A leucine in a loop, just past the end of a strand, marked the binding site on the target, a head-tail adaptor protein from Pseudomonadota. The binder was a 116-residue nanobody. All structures and outcomes here were computed, and none was confirmed by experiment.

Target: MTTRRGAGDLRHRYAFDKRVNVNDGYGNTKGGWEQQFNVRAGVIHLRGGEDVMAGRLSGRHTQVVFVRASSLTKQVSTDWRVRDVRSGEFVDGIWRGPTFNIRDITLTNDVAWLDFLVQSGGPD

Starting nanobody: QLQLVESGGGLVQAGGSLRLSCTASGSSDYMGWFRQGPGKEREFVAVISVSDGTTFYVDSVKGRFTISRDNAKNTLYLQMNSLKSEDTAVYYCAAIGPGRHEADYWGKGTRVTVSS

A model of the two together, with the target as the first chain:
């Protein structure tokens, strides 16, 4: 029996941050992040390493993050990042916790969902 | 309990093609392919959603590999075109069971060797 996605599968809340350029106070421009929104999301973990006993946090891991398609979520591009809002905290305005770079974005065939292939461990 | 059986591995010259198959004995929400090259960690290759057919690929195989599924046979395929020596690996079929959020079931693997 094939399982369909539903609202009950949206058990996480993910924030979506747009990459922005900020002045560092010395005339240089460097990358930064500006939260655009957060939404409920479903998550499927695509782990390929041998960390099965503990779900180890080290190394890179890949997820599929899916959300309802909307005018907000359709704005996302592959240079944004995502984060589970419960996986960390802000310290002095800086996020301390895991972040995931967006590698691919797919609107599902029924146009109800946006699926994001995301991966941790890359540079900002 | 879900069992996965891969087949279709072999020796192929660079630029060639190969199709892997994986037959599953039960239900799953997602099925996918991972691979482990010599001396490397197992890595994600491709995944397909059973319910709506949505697919994702690791960047290094986009445009060359195609994942697909025959729902009637409960069989997963990986069509590999334009093979490169760096595609040499043991390829594993994996499945995420109903209501699960990560791969719980793995096959024993099928070896693909790409020669120059």

Numbering is sequential along each chain and follows no antibody scheme. That leucine, target Leu46, lay against binder Phe34, Phe44 and Val47. Nearby, binder Tyr30 rested on target Ile44, binder His101 paired its backbone with target His45, and binder Phe56 covered a patch of the target's strands.

## Variant 1

Against the target, p.Val50Thr/p.Phe56Tyr made for a worse predicted binder than the start, which remained the current lead. Binder Val50 had touched target Thr2, while binder Phe56 had covered target Val64, Asp104, Thr106, Asp115 and Leu117. Both mutations added hydroxyls, which can be costly to bury, but the variant had no reliable pose in which to check this.

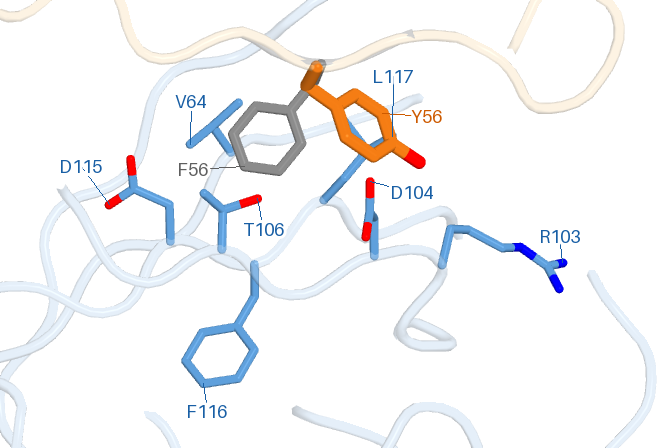
Binder p.Phe56Tyr is overlaid on the earlier pose, old side chain gray and new orange, with target residues including Val64, Asp104 and Leu117 in blue. In every panel, a dashed line is a polar contact in that particular model; the description keeps to bonds found in a majority of the models.

## Variant 2

Given p.Tyr30Ile/p.Thr54Phe, the variant was expected to fall short of the current lead in binding. The binder gave up the ring lying on target Ile44 and gained a bulky one where its Thr54 had met target Thr106. The modelled placement was too uncertain to blame either.

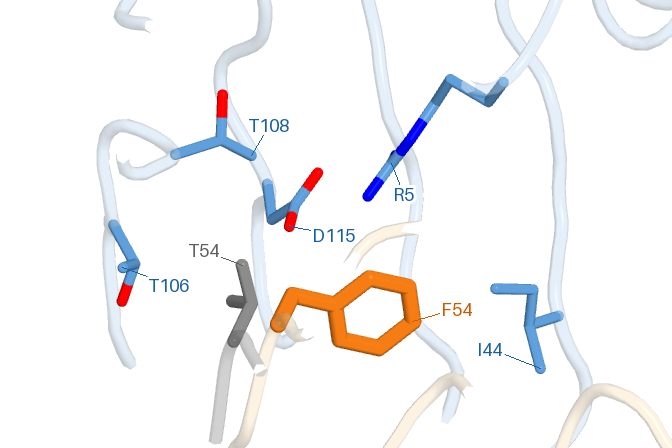
Binder p.Thr54Phe is shown with target Thr106, Thr108 and Asp115.

## Variant 3

Compared with the current lead, p.Val50Lys/p.Ser51Asp was predicted to reduce affinity. Binder Val50 and, more loosely, Ser51 had sat by the target's N-terminal threonines. Charges may have suited these neutral neighbours poorly, though no dependable pose emerged.

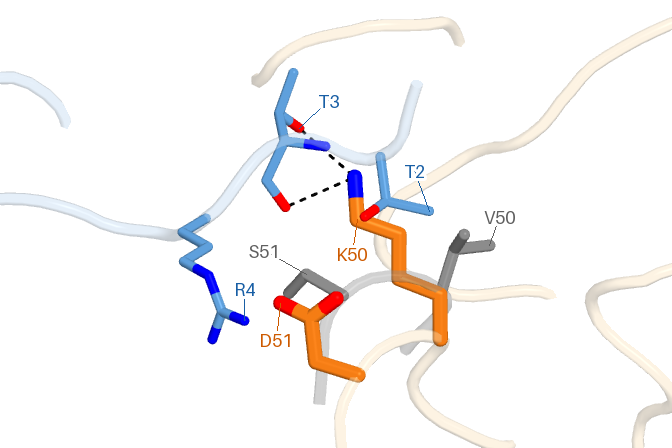
Binder p.Val50Lys/p.Ser51Asp is shown with target Thr2, Thr3 and Arg4.

## Variant 4

The pair p.Ser27Arg/p.Phe56Arg made for a weaker predicted binder. Binder Ser27 had only grazed target Met1, so the likelier cost was replacing the ring over target Val64 and Leu117 with a flexible, charged chain. The new contacts could not be established.

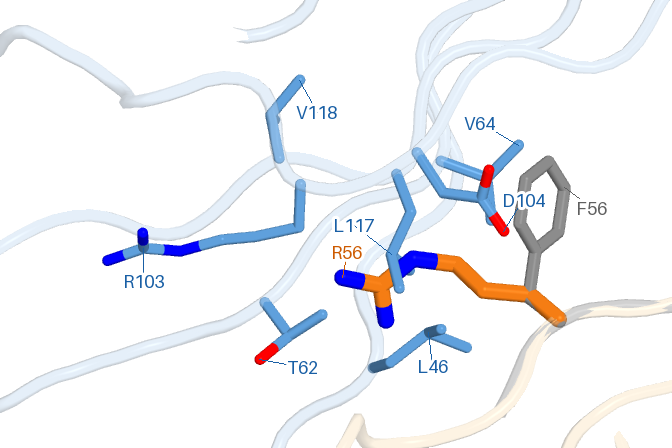
Binder p.Phe56Arg is overlaid on the earlier pose beside target Val64, Asp104 and Leu117.

## Variant 5

With p.Phe56Trp/p.Ala103Ile, the variant was expected to far surpass the current lead in binding, and both mutations were carried forward. Binder Trp56 lay on target Val64, Asp115 and Leu117, where its larger ring plausibly buried more nonpolar surface. Binder Ala103 had brushed target His45, and the isoleucine extended that light touch to target Leu46 and Arg47. Binder Asp29 lost its hydrogen bond to target Thr3. Neither mutation could be credited alone.

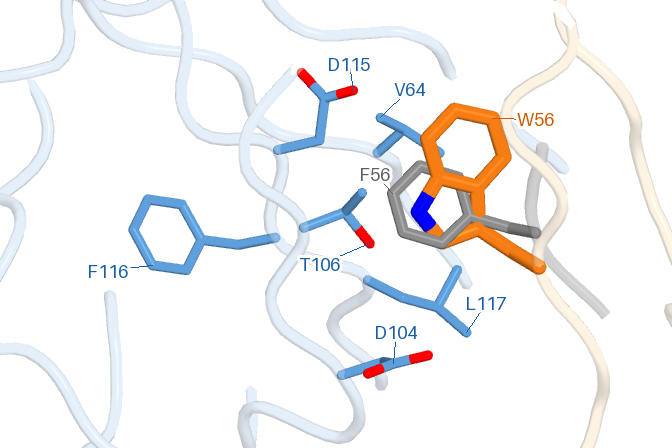
Binder p.Phe56Trp is shown with target Val64, Asp115 and Leu117.

## Variant 6

Relative to the new lead, p.Glu102Pro/p.Ile103Leu was predicted to reduce affinity sharply. Binder Glu102 had skimmed target His45. The proline instead met target Arg47, while binder Leu103 held no lasting contact. The pose shifted, separating binder Phe34 from target Gly48 and breaking the backbone hydrogen bond between binder His101 and target His45. Proline's restricted backbone may have distorted the loop.

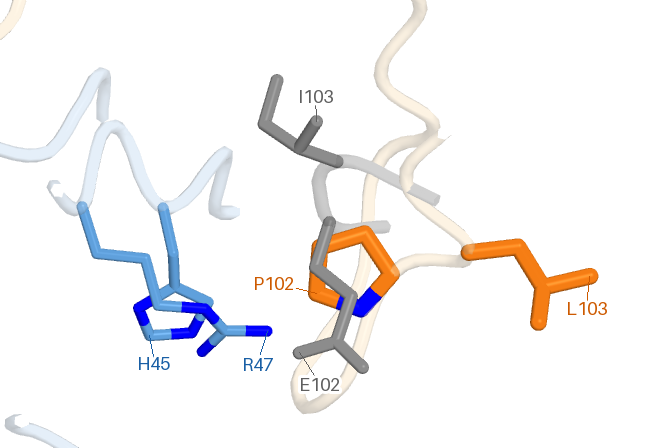
Binder p.Glu102Pro/p.Ile103Leu is shown by target His45 and Arg47, with the old binder overlaid on the new pose.

## Variant 7

Against the target, p.Val47Ala/p.Glu102Arg made for a far worse predicted binder. No trustworthy pose resulted, but shortening binder Val47 probably removed support from target Leu46, and binder Arg102 may have been repelled by target Arg47.

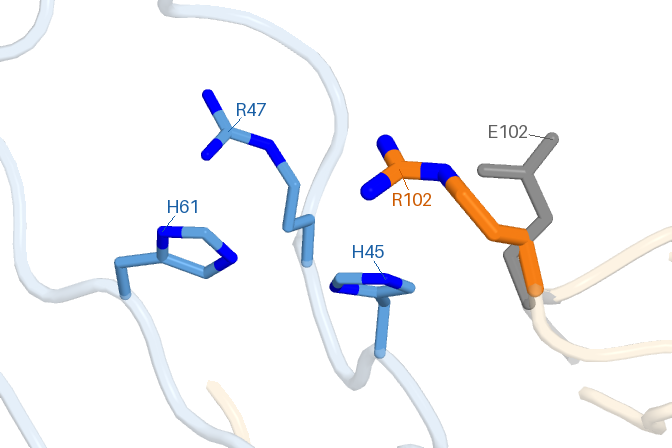
Binder p.Glu102Arg is overlaid on the earlier pose beside target His45, Arg47 and His61.

## Variant 8

Given p.Tyr30Trp/p.Ile96Trp, binding was expected to fall far short of the current lead's. Binder Trp30 kept target Ile44 and added Arg5. Where binder Ile96 had made only glancing contact, the tryptophan pressed on target Ile44 and Leu46 and hydrogen-bonded to the His45 backbone. Binder Phe44, however, left target Thr62. The added bulk may have disturbed the existing fit despite the new contacts.

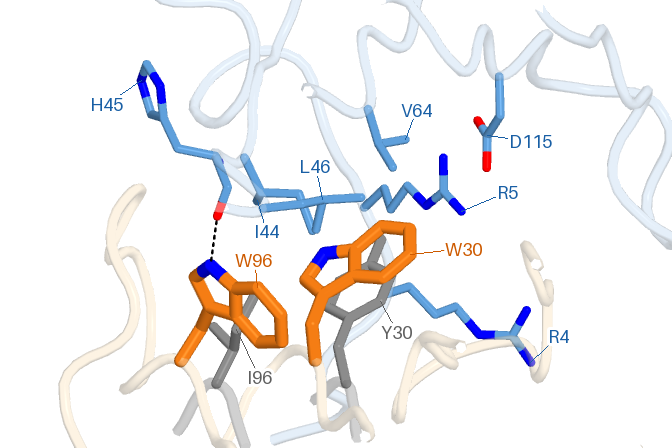
Binder p.Tyr30Trp/p.Ile96Trp is shown with target Arg5, Ile44, His45 and Leu46.

## Variant 9

Compared with the current lead, p.Asp29Glu/p.Glu102Ile was predicted to lower affinity greatly. Binder position 29 merely moved its faint touch from target Thr2 to Thr3. Binder Ile102 settled on target His45 and Gly49, but binder Arg42 and Trp106 stopped resting on target Gly48. Removing an acid near target Arg47 may also have hurt.

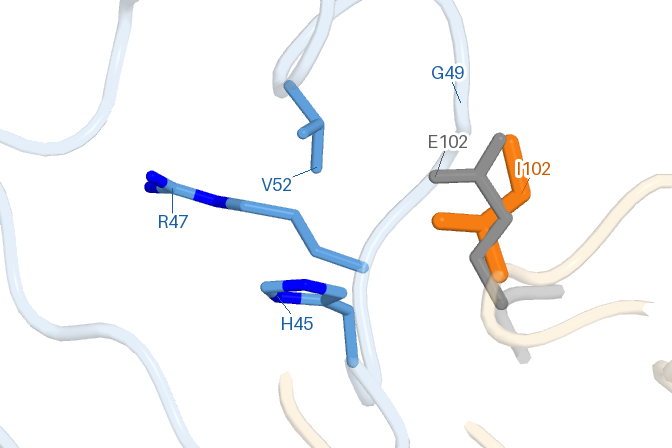
Binder p.Glu102Ile is shown with target His45, Arg47 and Gly49.

## Variant 10

The mutations p.Tyr30Ile/p.Val50Trp made for a worse predicted binder. Binder Ile30 retained the tyrosine's contact with target Ile44 and reached Arg4, while binder position 50 had no stable partner before or after. These contacts did not explain the decline.

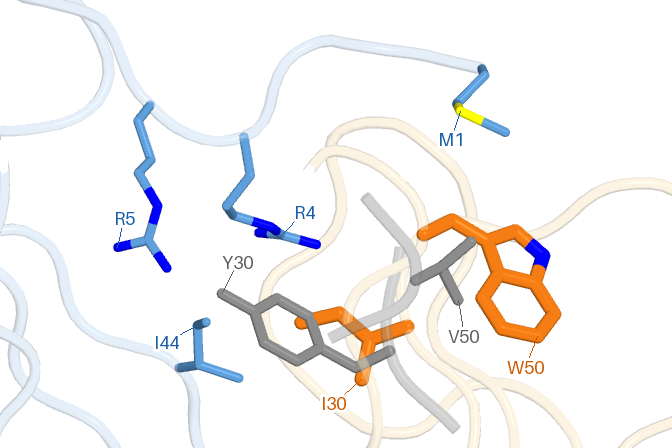
Binder p.Tyr30Ile/p.Val50Trp is shown with target Met1, Arg4 and Ile44.

## Variant 11

With p.Ile96Ser/p.His101Phe, the variant was expected to roughly equal the current lead in binding, and it was not adopted. Binder Ser96 lost the isoleucine's light contacts. Binder Phe101 kept the histidine's hold on target Ile44 and the His45 backbone and also reached target Asp9 and Phe66, while binder Ile103 gained a backbone hydrogen bond to target His45. Gains and losses may have cancelled.

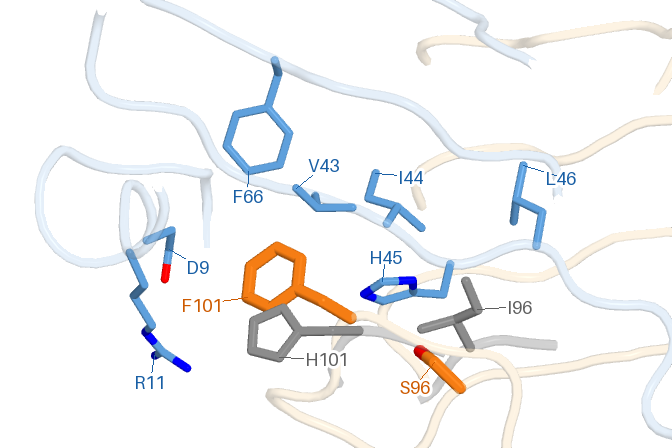
Binder p.Ile96Ser/p.His101Phe is shown with target Asp9, Ile44, His45 and Phe66.

## Variant 12

Against the current lead, p.Tyr30Glu/p.Val47Ala was predicted to reduce affinity steeply. The mutations took nonpolar surface from the binder residues covering target Ile44 and Leu46. That was a plausible cause, although the variant could not be placed with confidence.

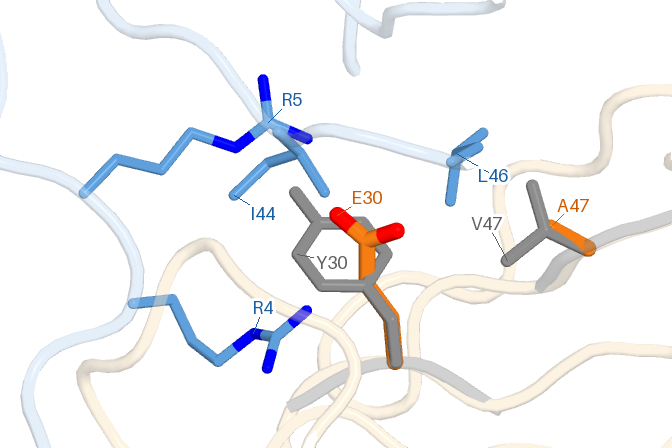
Binder p.Tyr30Glu/p.Val47Ala is overlaid on the earlier pose beside target Ile44 and Leu46.

## Variant 13

Against the target, p.Thr54Asn/p.His101Tyr made for a better predicted binder, which became the current lead. Binder Asn54 sat against target Thr106, which the threonine had only brushed. Binder Tyr101 kept the backbone pairing with target His45, but exchanged contact with target Ile44 for contact with Arg11 and a hydrogen bond to Asp9. A hydroxyl-tipped ring plausibly suited those charged neighbours, though neither mutation was tested alone.

Elsewhere, binder Trp56 gained a hydrogen bond to target Thr106. Binder Asp52 lost its salt bridge with target Arg5 and came near the like-charged target Asp115.

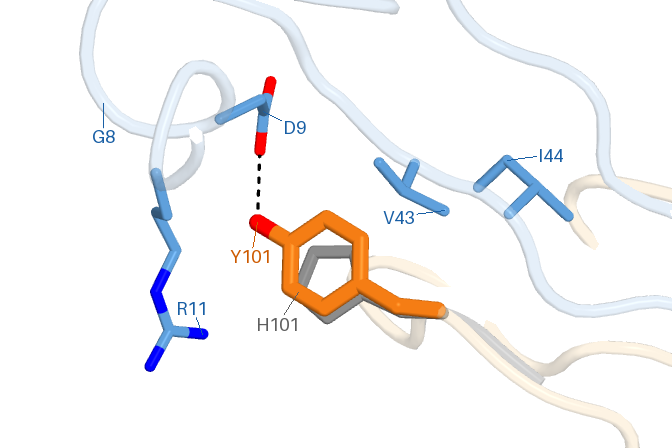
Binder p.His101Tyr is shown with target Asp9, Arg11 and Ile44.

## Variant 14

Given p.Asn54Tyr/p.Trp56His, the variant was expected to bind far less well than the new lead. Its pose was unresolved. The smaller histidine probably could not cover target Val64 and Leu117 as tryptophan had, and the tyrosine may have crowded target Thr106.

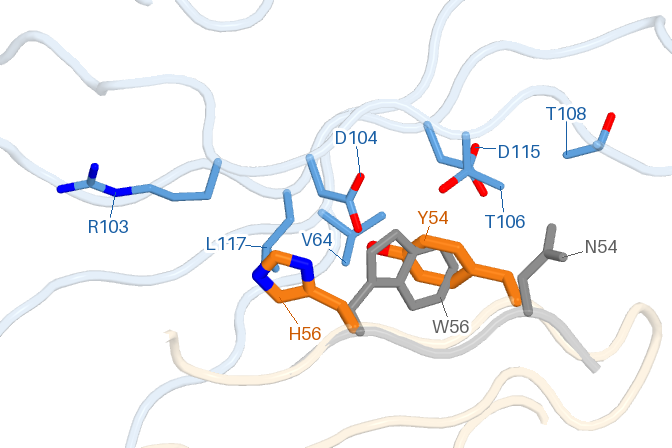
Binder p.Asn54Tyr/p.Trp56His is overlaid on the earlier pose beside target Val64, Thr106 and Leu117.

## Variant 15

Compared with the current lead, p.Ser51Leu/p.Trp56Asn was predicted to weaken affinity greatly. Binder Ser51 had made no persistent contact, so suspicion fell on putting a small polar amide over target Val64 and Leu117. No credible pose was available to test that inference.

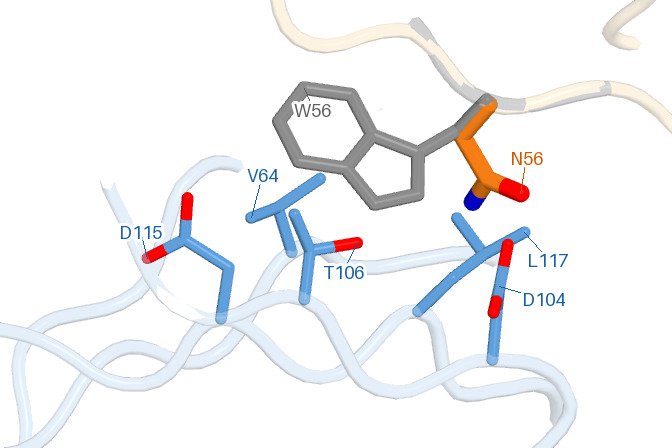
Binder p.Trp56Asn is overlaid on the earlier pose beside target Val64, Asp115 and Leu117.

## Variant 16

The pair p.Asp52Ala/p.Tyr101Ile made for a poorer predicted binder. Binder Ala52 removed the like charge near target Asp115, but the backbone hydrogen bond to target Asn109 went too. Binder Ile101 lay on target Ile44 and His45 and kept the backbone pairing, yet lost target Asp9 and Arg11. Those losses may have outweighed any relief from repulsion.

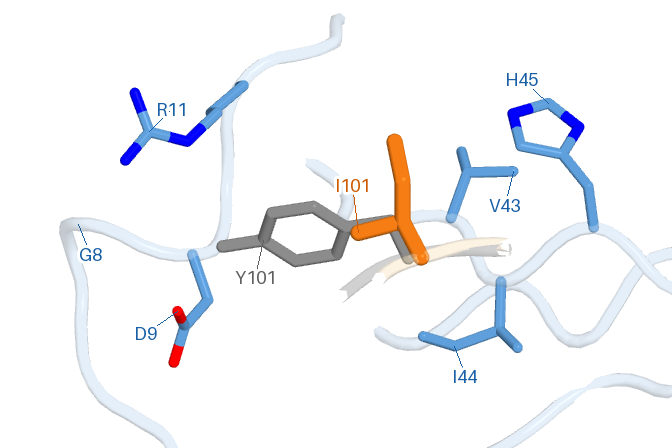
Binder p.Tyr101Ile is shown with target Asp9, Arg11, Ile44 and His45.

## Variant 17

With p.Tyr30Phe/p.Tyr101Leu, the variant was expected to trail the current lead in binding. Binder Phe30 still met target Ile44. Binder Leu101 kept its backbone pairing but traded target Asp9 and Arg11 for Phe66, and binder Trp56 slipped off target Val64. Losing the polar partners of binder Tyr101 was again a possible cause.

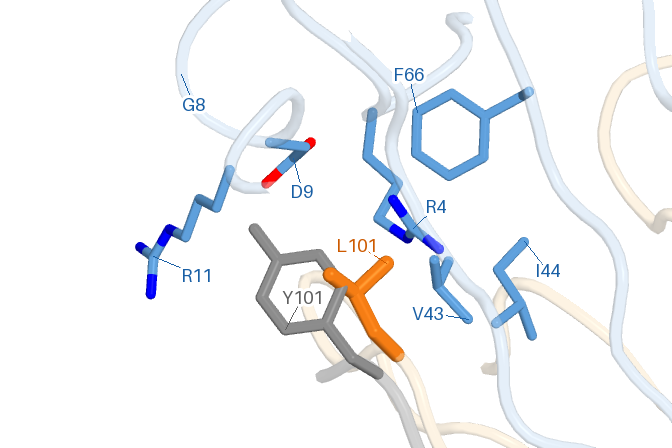
Binder p.Tyr101Leu is shown with target Asp9, Arg11 and Phe66.

## Variant 18

Relative to the current lead, p.Tyr30Trp/p.Ile103Leu was predicted to reduce affinity. Binder Trp30 reached target Val64 as well as Ile44, and binder Leu103 sat more firmly on target Leu46 than the isoleucine had. Binder Asp52 also regained its salt bridge with target Arg5. These apparent gains left the outcome unexplained.

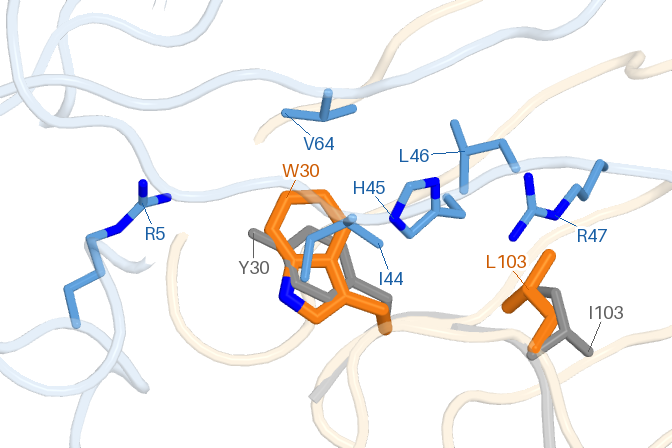
Binder p.Tyr30Trp/p.Ile103Leu is shown with target Ile44, Leu46 and Val64.

## The resulting design

Variant 13 was the best overall, differing from the start by p.Thr54Asn/p.Phe56Trp/p.His101Tyr/p.Ala103Ile. It was predicted to bind far better than the start, with moderate confidence in its modelled interface.

Final nanobody: QLQLVESGGGLVQAGGSLRLSCTASGSSDYMGWFRQGPGKEREFVAVISVSDGNTWYVDSVKGRFTISRDNAKNTLYLQMNSLKSEDTAVYYCAAIGPGRYEIDYWGKGTRVTVSS

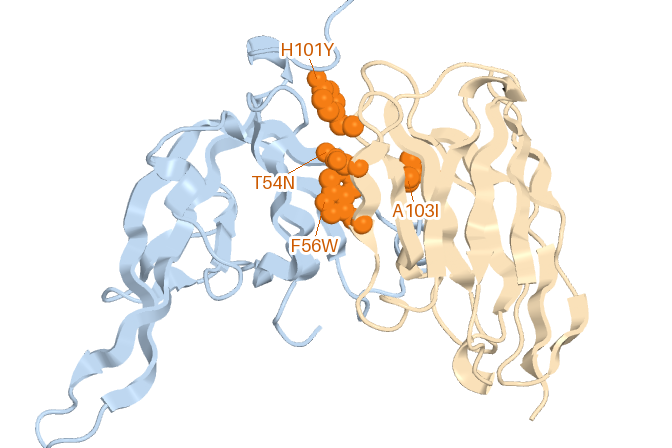
The whole final complex is shown with the target pale blue, the binder pale orange and side chains that differ from the start as orange spheres.

## What the predictions favored

The predictions favored a hydrophobic centre with matched polar edges. Binder Phe34, Phe44 and Val47 surrounded target Leu46, and binder Tyr30 covered target Ile44. At binder position 56, the preferred designs carried tryptophan, broad enough to span target Val64 and Leu117 and able to hydrogen-bond to target Thr106. At binder position 101, the best design combined backbone pairing to target His45 with a tyrosine reaching target Asp9 and Arg11. Binder Glu102 supplied an acid for target Arg47, while binder Asn54 and Ile103 each arrived in an improved variant.

The predictions argued against small or charged residues at binder position 56, shortening binder Val47, and replacing binder Tyr30 or Glu102. Aliphatic residues at binder position 101 and tryptophans at 30 or 96 also fared poorly, even when they made new contacts. Because every variant changed two residues, each single-position preference remained an inference.